Target, scytalone dehydratase from Aspergillaceae: MFSFLKNTLVPLLLLSQAGPGAAASPAYPTAPELSFLYTAYVKCEGTLMESRGPHGIRKAIPIVGGNFTGPHLSGEILDVGADWGLTDPQTSVFSADTRYNLRTHDGENIFIQTSGPKSPSGQLHLRLVFETGSEKYYWLNNVLGRFMM

Starting minibinder, 74 residues: DYEKAARVLVLVAGKGVPPLEDNGPYTPEERKKLYEESLEQLEKFREENGEDDLSEETYELINQFIEKLREKIA

Here is the predicted structure of the unmutated complex.
Amino acid sequence: MFSFLKNTLVPLLLLSQAGPGAAASPAYPTAPELSFLYTAYVKCEGTLMESRGPHGIRKAIPIVGGNFTGPHLSGEILDVGADWGLTDPQTSVFSADTRYNLRTHDGENIFIQTSGPKSPSGQLHLRLVFETGSEKYYWLNNVLGRFMM
Amino acid sequence: DYEKAARVLVLVAGKGVPPLEDNGPYTPEERKKLYEESLEQLEKFREENGEDDLSEETYELINQFIEKLREKIA
């Protein structure tokens, strides 16, 4: 029985197994439970540049405004940001790669990054992380977001 | 498509997410208004992205979030 890394692994919960669990089988980790944070309108402008470089086909798509509304916070999307999207030349798969800023209605600043591939159906389901020094919203530094469009 | 504006849903995972009733710096009146505005926008997202556009699991989550907001507003 190994226990050392179990103390460092948050999910000793190795679970989610279909079928009868008569024997003590190893549990698979469950998916984390999701909470609603906000809906947003993210205002973009047309592709500012597109070029093929050593990492693929790079775009710069300005993120210039919008707003967000949620039960914990609401506010505006600031007019300095971009999607630095990358298309993989081997697969033609587009991946979003954003950095932009939120201003809450109570005046706090939050930096956002999103990343991930566009799905075959054309949807963007991205990882989202926050960075803020706000005491009120400091808990955002410790959550993992999912951006869906 | 997203060259103009796109409505987006953001969900989070993590133990640090506050409960709705413990929503920090807001007065009860401010919280109620924020819940009402959030509900309106979430309902619009659901309308714009019917069940065929969302996974069944995501659609059910949205319905659960809407129900929770309605309870807090009442």

The binder's strand, residues 8 to 13, pairs between target strands around Leu37 and Arg146. A binder loop and the first helix cover the target's Gly70 to Leu73 loop, while the second helix reaches target Phe36 and Met148. Nothing is measured in a lab: all structures and outcomes are computed.

Each mutant is made from, and compared with, the best design so far, initially the starting one.

Q: Is predicted binding stronger or weaker with Ala6Gln + Ser38Lys + Gln41Ser?

A: Much weaker, with no reliable pose. Ser38, in the first helix, originally hydrogen-bonds to the backbone of target Gly70 and rests against Pro71. Lysine may be too long there, though either other edit could contribute.

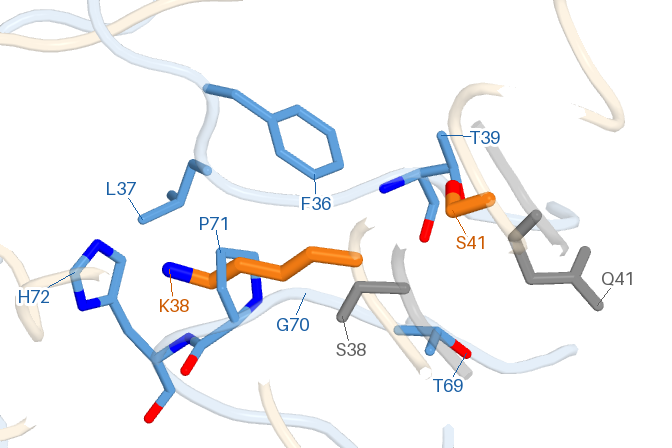
Ser38Lys + Gln41Ser overlaid on the earlier pose near target Thr69, Gly70 and Pro71, with old side chains gray, new ones orange and target residues blue. Dashes in these pictures mark polar contacts in a single prediction; the text follows the consensus of the predictions, so the two can differ.

Q: True or false: Lys4Ile + Val8Trp + Ala13Leu is predicted to favor binding.

A: False; it disfavors binding. Ile4 loses a backbone hydrogen bond to target Cys44. On the strand, Trp8 reaches target Leu124 and Leu126, and Leu13 adds packing against Leu144, so more contact need not mean a better design.

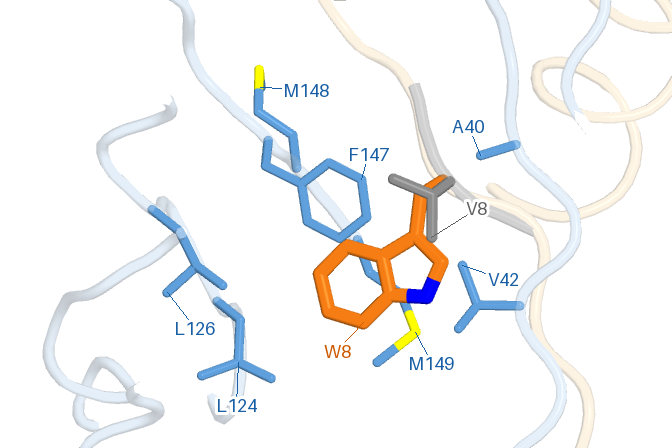
Val8Trp among target Leu124, Leu126, Phe147 and Met149.

Q: In which direction does Gln41Met + Phe45Ser push predicted binding?

A: Sharply downward. Met41 keeps target Thr69 and adds Thr39, while Ser45 loses phenylalanine's faint contact with the target. That hardly explains the drop; perhaps Phe45 supports the binder's own fold.

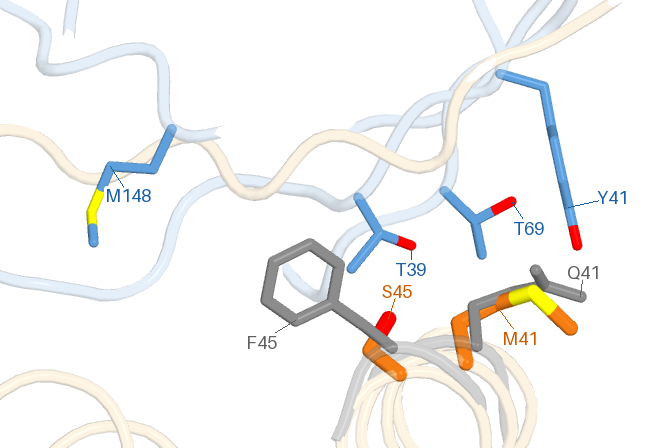
Gln41Met + Phe45Ser near target Thr39, Thr69 and Met148.

Q: Claim: Tyr26Trp + Phe65Leu leaves predicted binding about equal. True or false?

A: False; the mutant fares worse. Loop residue Trp26 still hydrogen-bonds to the backbone of target His72 but loses the bond to Tyr137. In the second helix, Leu65 keeps target Phe36 but loses Ser35, which a flat ring may cover better.

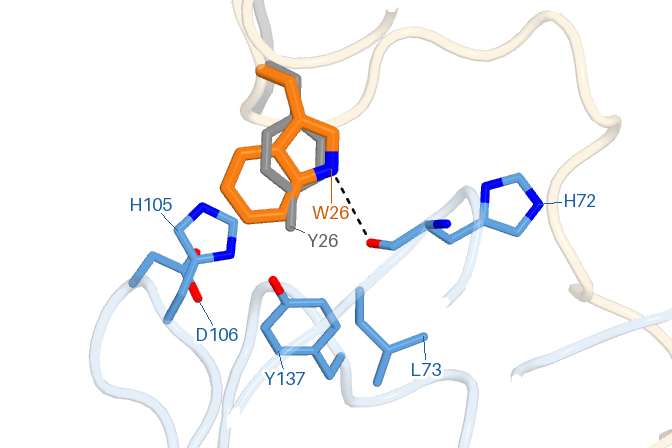
Tyr26Trp beside target His72, His105, Asp106 and Tyr137.

Q: Does Leu11Lys + Ala13Arg gain or lose predicted affinity?

A: It loses affinity. Arg13 forms a salt bridge with target Glu33, but Lys11 gives up leucine's packing against target Leu34, Phe36 and Met148. A charge probably suits that oily patch poorly.

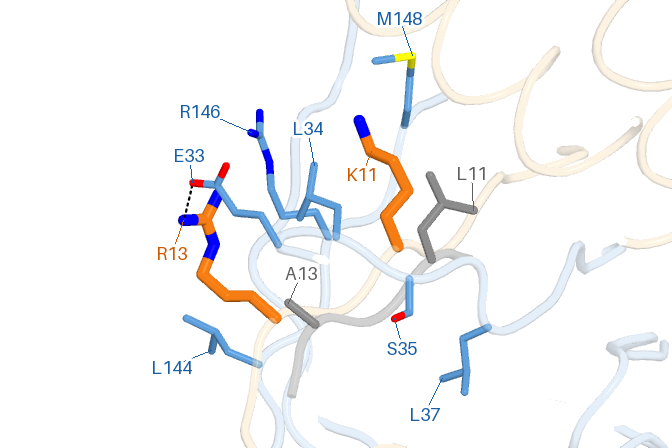
Leu11Lys + Ala13Arg near target Glu33, Leu34 and Met148.

Q: Would you expect Lys4Asn + Val12Ala to help the binder engage the target?

A: No, predicted engagement is about unchanged. Both positions keep their backbone hydrogen bonds. Ala12 loses packing against target Ser35 and Val143, but binder Val17 gains Ser35 and Leu37, possibly compensating.

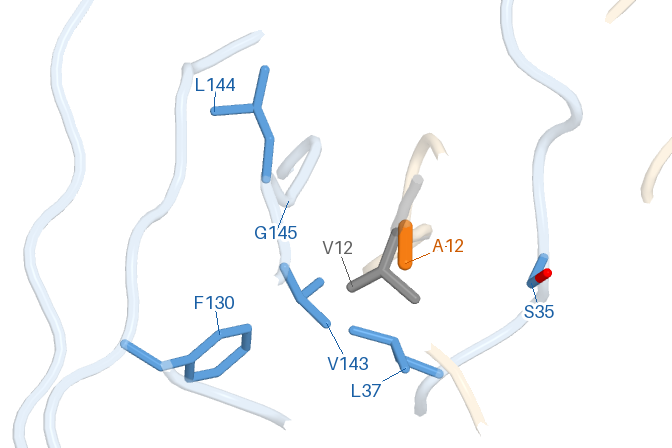
Val12Ala beside target Ser35, Leu37 and Val143.

Q: Stronger or weaker: what is predicted for Leu9Gln + Leu42Tyr?

A: Far weaker, and the binder cannot be placed with confidence. Both leucines originally touch target Phe36, and Leu9 also meets Met148. A polar amide and a larger ring could each disturb this hydrophobic cluster.

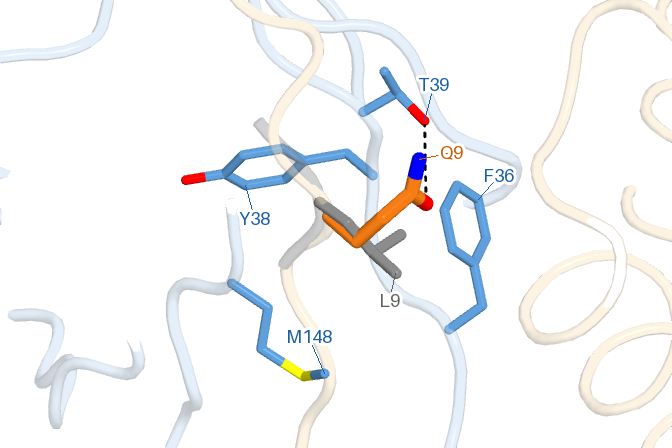
Leu9Gln near target Phe36 and Met148.

Q: True or false: Val8Ala + Leu20Ile should favor binding in the prediction.

A: False; binding is essentially unaffected. Ala8 retains its backbone bond to target Ala40 and its packing against Phe147 and Met149, so a methyl group seems sufficient. Loop residue Ile20 only grazes target Pro71, where leucine packed.

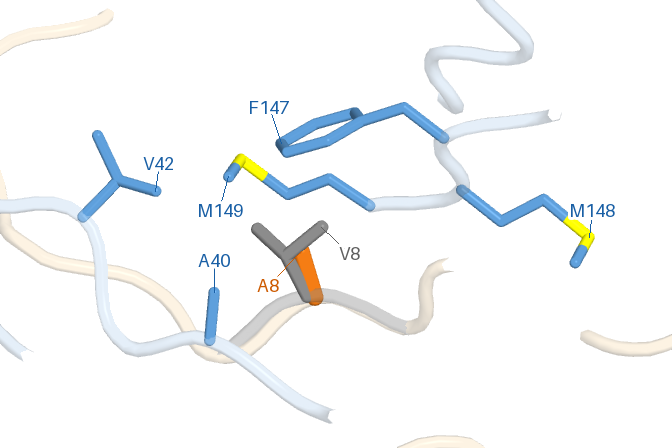
Val8Ala beside target Ala40, Phe147 and Met149.

Q: Which way does Ala13Ser + Tyr26His move predicted binding?

A: Upward, and both edits are carried forward. Ser13 and His26 keep their hydrogen bonds to the backbone of target Leu144 and His72, respectively, but shed contacts with Pro32, His105 and Tyr137. Binder Val17 gains target Val143, while Ser38 gains Thr69 and loses its Gly70 bond. These shifts do not clearly explain the improvement.

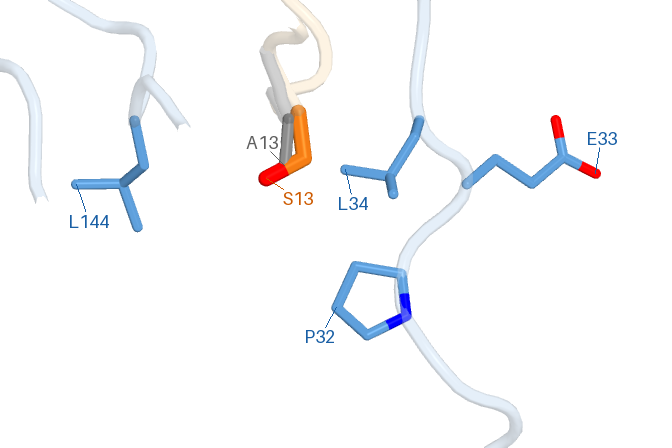
Ala13Ser near target Pro32, Glu33 and Leu144.

Q: Claim: Gly16Tyr + Ser38Ile + Phe65Arg binds about as well as the best design so far. Is that the prediction?

A: No, it fares much worse. Tyr16 reaches target Asn142, Ile38 trades Thr69 for Phe36, and Arg65 loses Ser35. Crowding at position 38, a charge beside target Phe36, or lost glycine flexibility could be responsible.

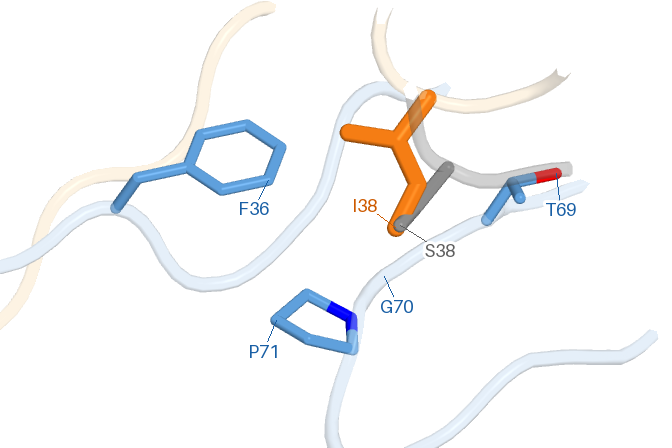
Ser38Ile beside target Phe36, Thr69, Gly70 and Pro71.

Q: Is affinity predicted to rise or fall with Leu9Val + Val17Leu + Pro25Gln?

A: It falls. Val9 keeps leucine's partners, Leu17 swaps target Val143 for His72, and Gln25 adds a hydrogen bond to the backbone of target Lys136. Binder Leu34 loses target Leu73 and His105, suggesting a less snug fit nearby.

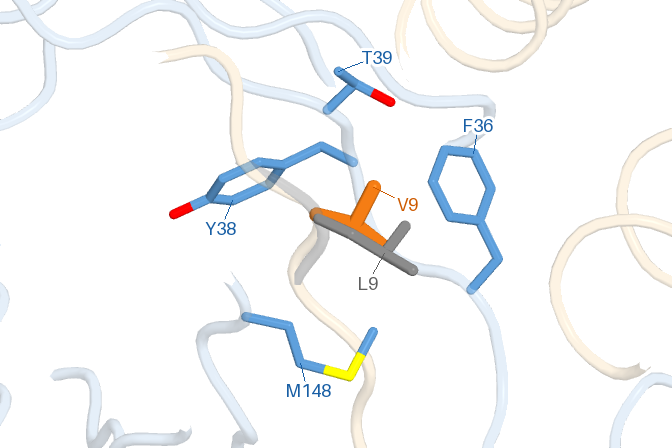
Leu9Val near target Phe36 and Met148.

Q: Should Val8Ala + Phe65Tyr help the binder engage the target?

A: Yes, it is predicted to help, and both edits are kept. Ala8 again drops only its packing against target Ala40, while Tyr65 covers target Ser35 and Phe36 as phenylalanine did. The earlier neutral mutant containing Val8Ala hints that tyrosine matters, but no new contact shows why.

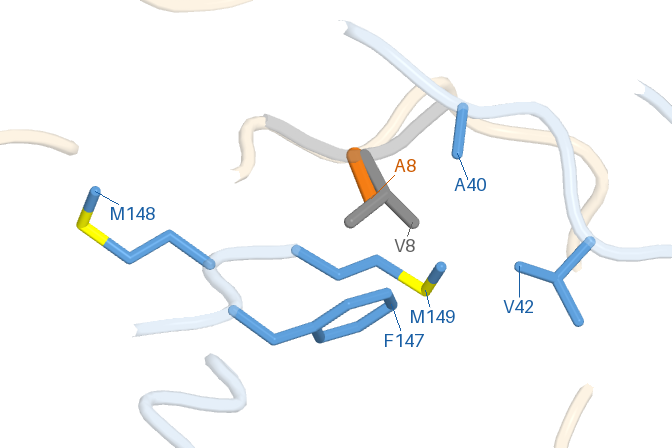
Val8Ala next to target Ala40, Phe147 and Met149.

Q: Does Pro18Asn + Ser38Ile make predicted binding stronger or weaker?

A: Much weaker; no dependable pose emerges. Beforehand, loop residue Pro18 lies against target His72 and Trp139, and Ser38 again bonds to Gly70. Asparagine may loosen the loop, and branched isoleucine may crowd the target's backbone.

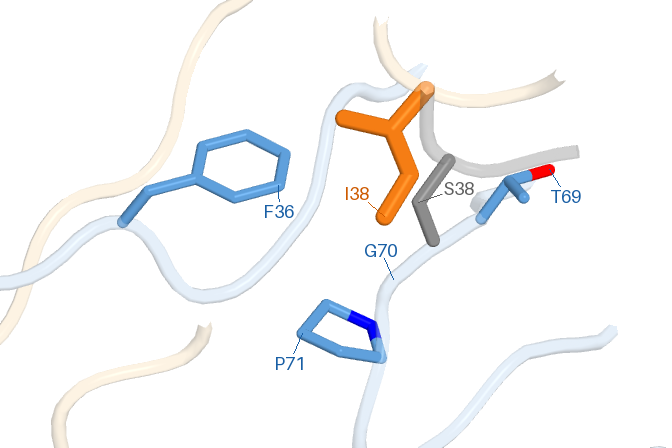
Ser38Ile near target Gly70 and Pro71.

Q: True or false: Ala6Arg + Pro19Ser + Arg31Leu favors predicted binding.

A: True, and all three edits join the best design so far. Arg6, just before the strand, packs against target Met149, which alanine only brushed, and binder Tyr2 gains the same partner. Ser19 still skims target His72, and Leu31 now grazes Pro71. Better coverage of Met149 is a plausible cause, though not isolated.

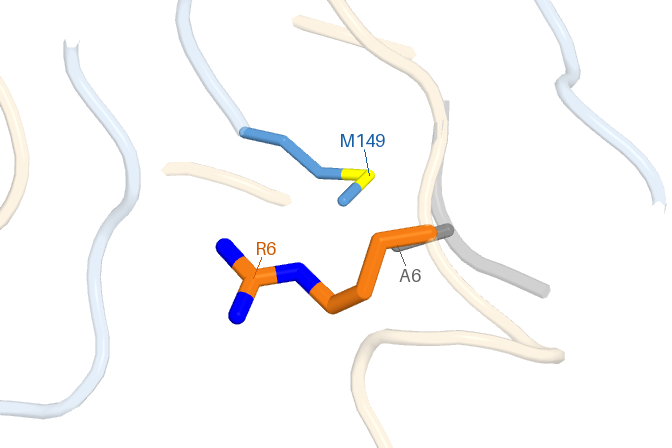
Ala6Arg beside target Met149.

Q: Where does Val17Ile + Tyr35Glu push predicted binding?

A: Steeply downward. Ile17 keeps target Val143 and adds Trp139, but Glu35, in the first helix, nearly loses target Pro71. Aromatic rings pack well against proline, and a carboxylate is probably a poor substitute.

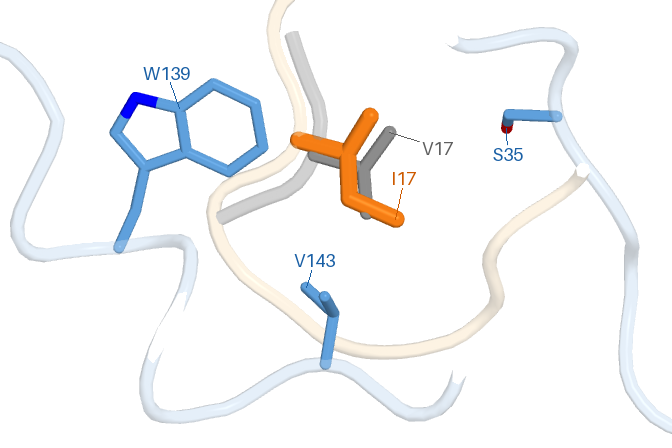
Val17Ile near target Trp139 and Val143.

Q: Claim: Val12Ile + Leu34Val and the best design so far are predicted to bind about equally. True or false?

A: False; the mutant is far worse. Ile12 adds target Trp139, but binder Val17 and Pro18 lose Val143 and His72, possibly through crowding. Shorter Val34 no longer reaches target Leu73, and valine also tends to suit helices less than leucine.

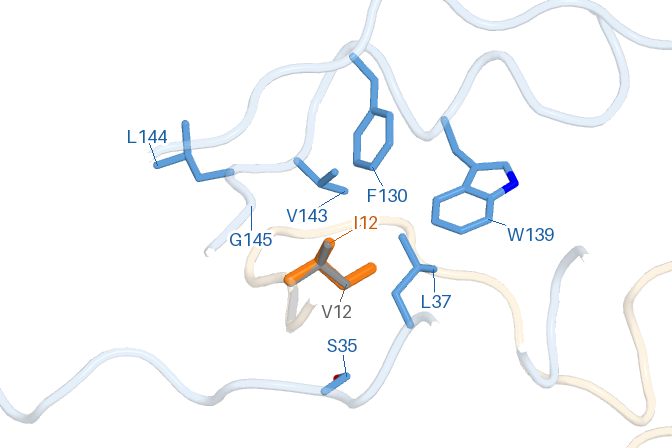
Val12Ile among target Leu37, Trp139 and Val143.

Q: Does predicted affinity grow or shrink with Val12Ala + Ser38Ala?

A: It shrinks greatly, leaving no trustworthy pose. Ala12 offers less to target Leu37 and Val143, and Ala38 lacks the hydroxyl for bonding to target Gly70. Val12Ala was tolerated in an earlier design, so suspicion falls on Ser38Ala or the combination.

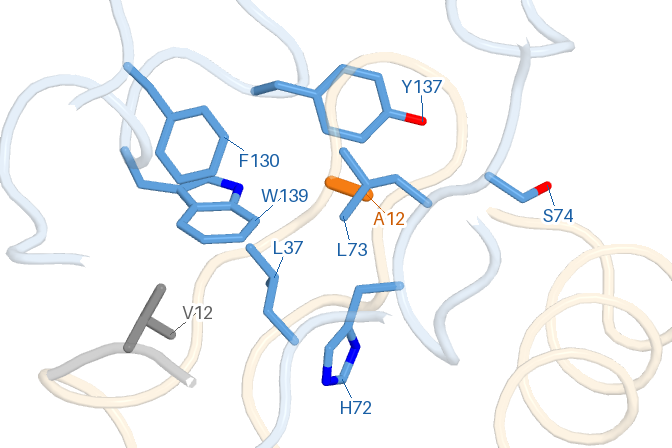
Val12Ala overlaid on the earlier pose, near target Leu37, Phe130 and Trp139.

Q: Would you expect Val10Ile + Pro25Glu to aid engagement?

A: No, it is predicted to hinder it severely, and the pose is uncertain. Mid-strand Val10 normally nestles against target Leu37, Tyr38, Leu128 and Phe147, where an extra carbon may not fit. Removing Pro25 could also loosen the loop lying against target Lys136 and Tyr137.

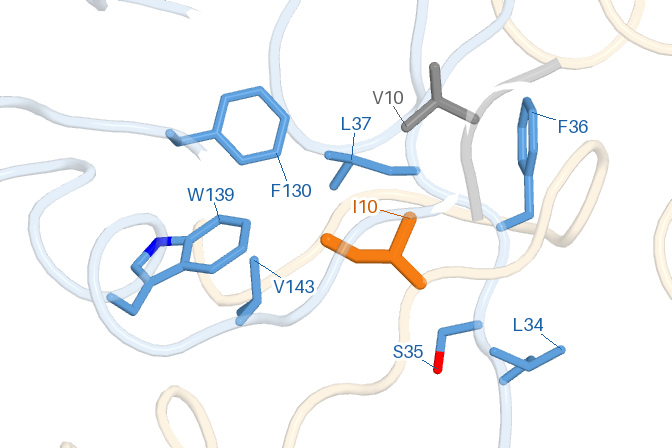
Val10Ile overlaid on the earlier pose, near target Phe36 and Leu37.

The overall best carries Ala6Arg + Val8Ala + Ala13Ser + Pro19Ser + Tyr26His + Arg31Leu + Phe65Tyr. It has a confidently modelled interface and is predicted to bind far better than the start.

Final sequence: DYEKARRALVLVSGKGVPSLEDNGPHTPEELKKLYEESLEQLEKFREENGEDDLSEETYELINQYIEKLREKIA

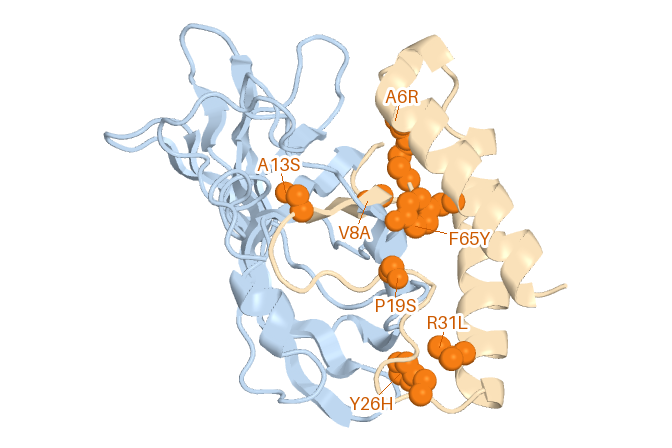
The final complex, with the target pale blue, the binder pale orange and side chains changed from the start as orange spheres.

Because edits always came in groups, preferences at single positions remain inferences. The predictions favor a binder strand that pairs with the target's backbone on both sides, with hydrophobic Leu9 and Leu11 over target Phe36 and Met148, compact Val10 and Val12 against Leu37, and small residues at 8 and 13. Arg6 covers target Met149, and an aromatic residue at 65, preferably tyrosine, covers Ser35 and Phe36.

Around target Gly70 to Leu73, they favor Pro18, His26, Leu34, Tyr35 and especially Ser38, since every mutant replacing that serine fares far worse. They argue against polar or charged side chains on the Phe36 patch, extra bulk at 8, 10, 12 or 13, and removing Pro18 or Pro25 from the binder's loop.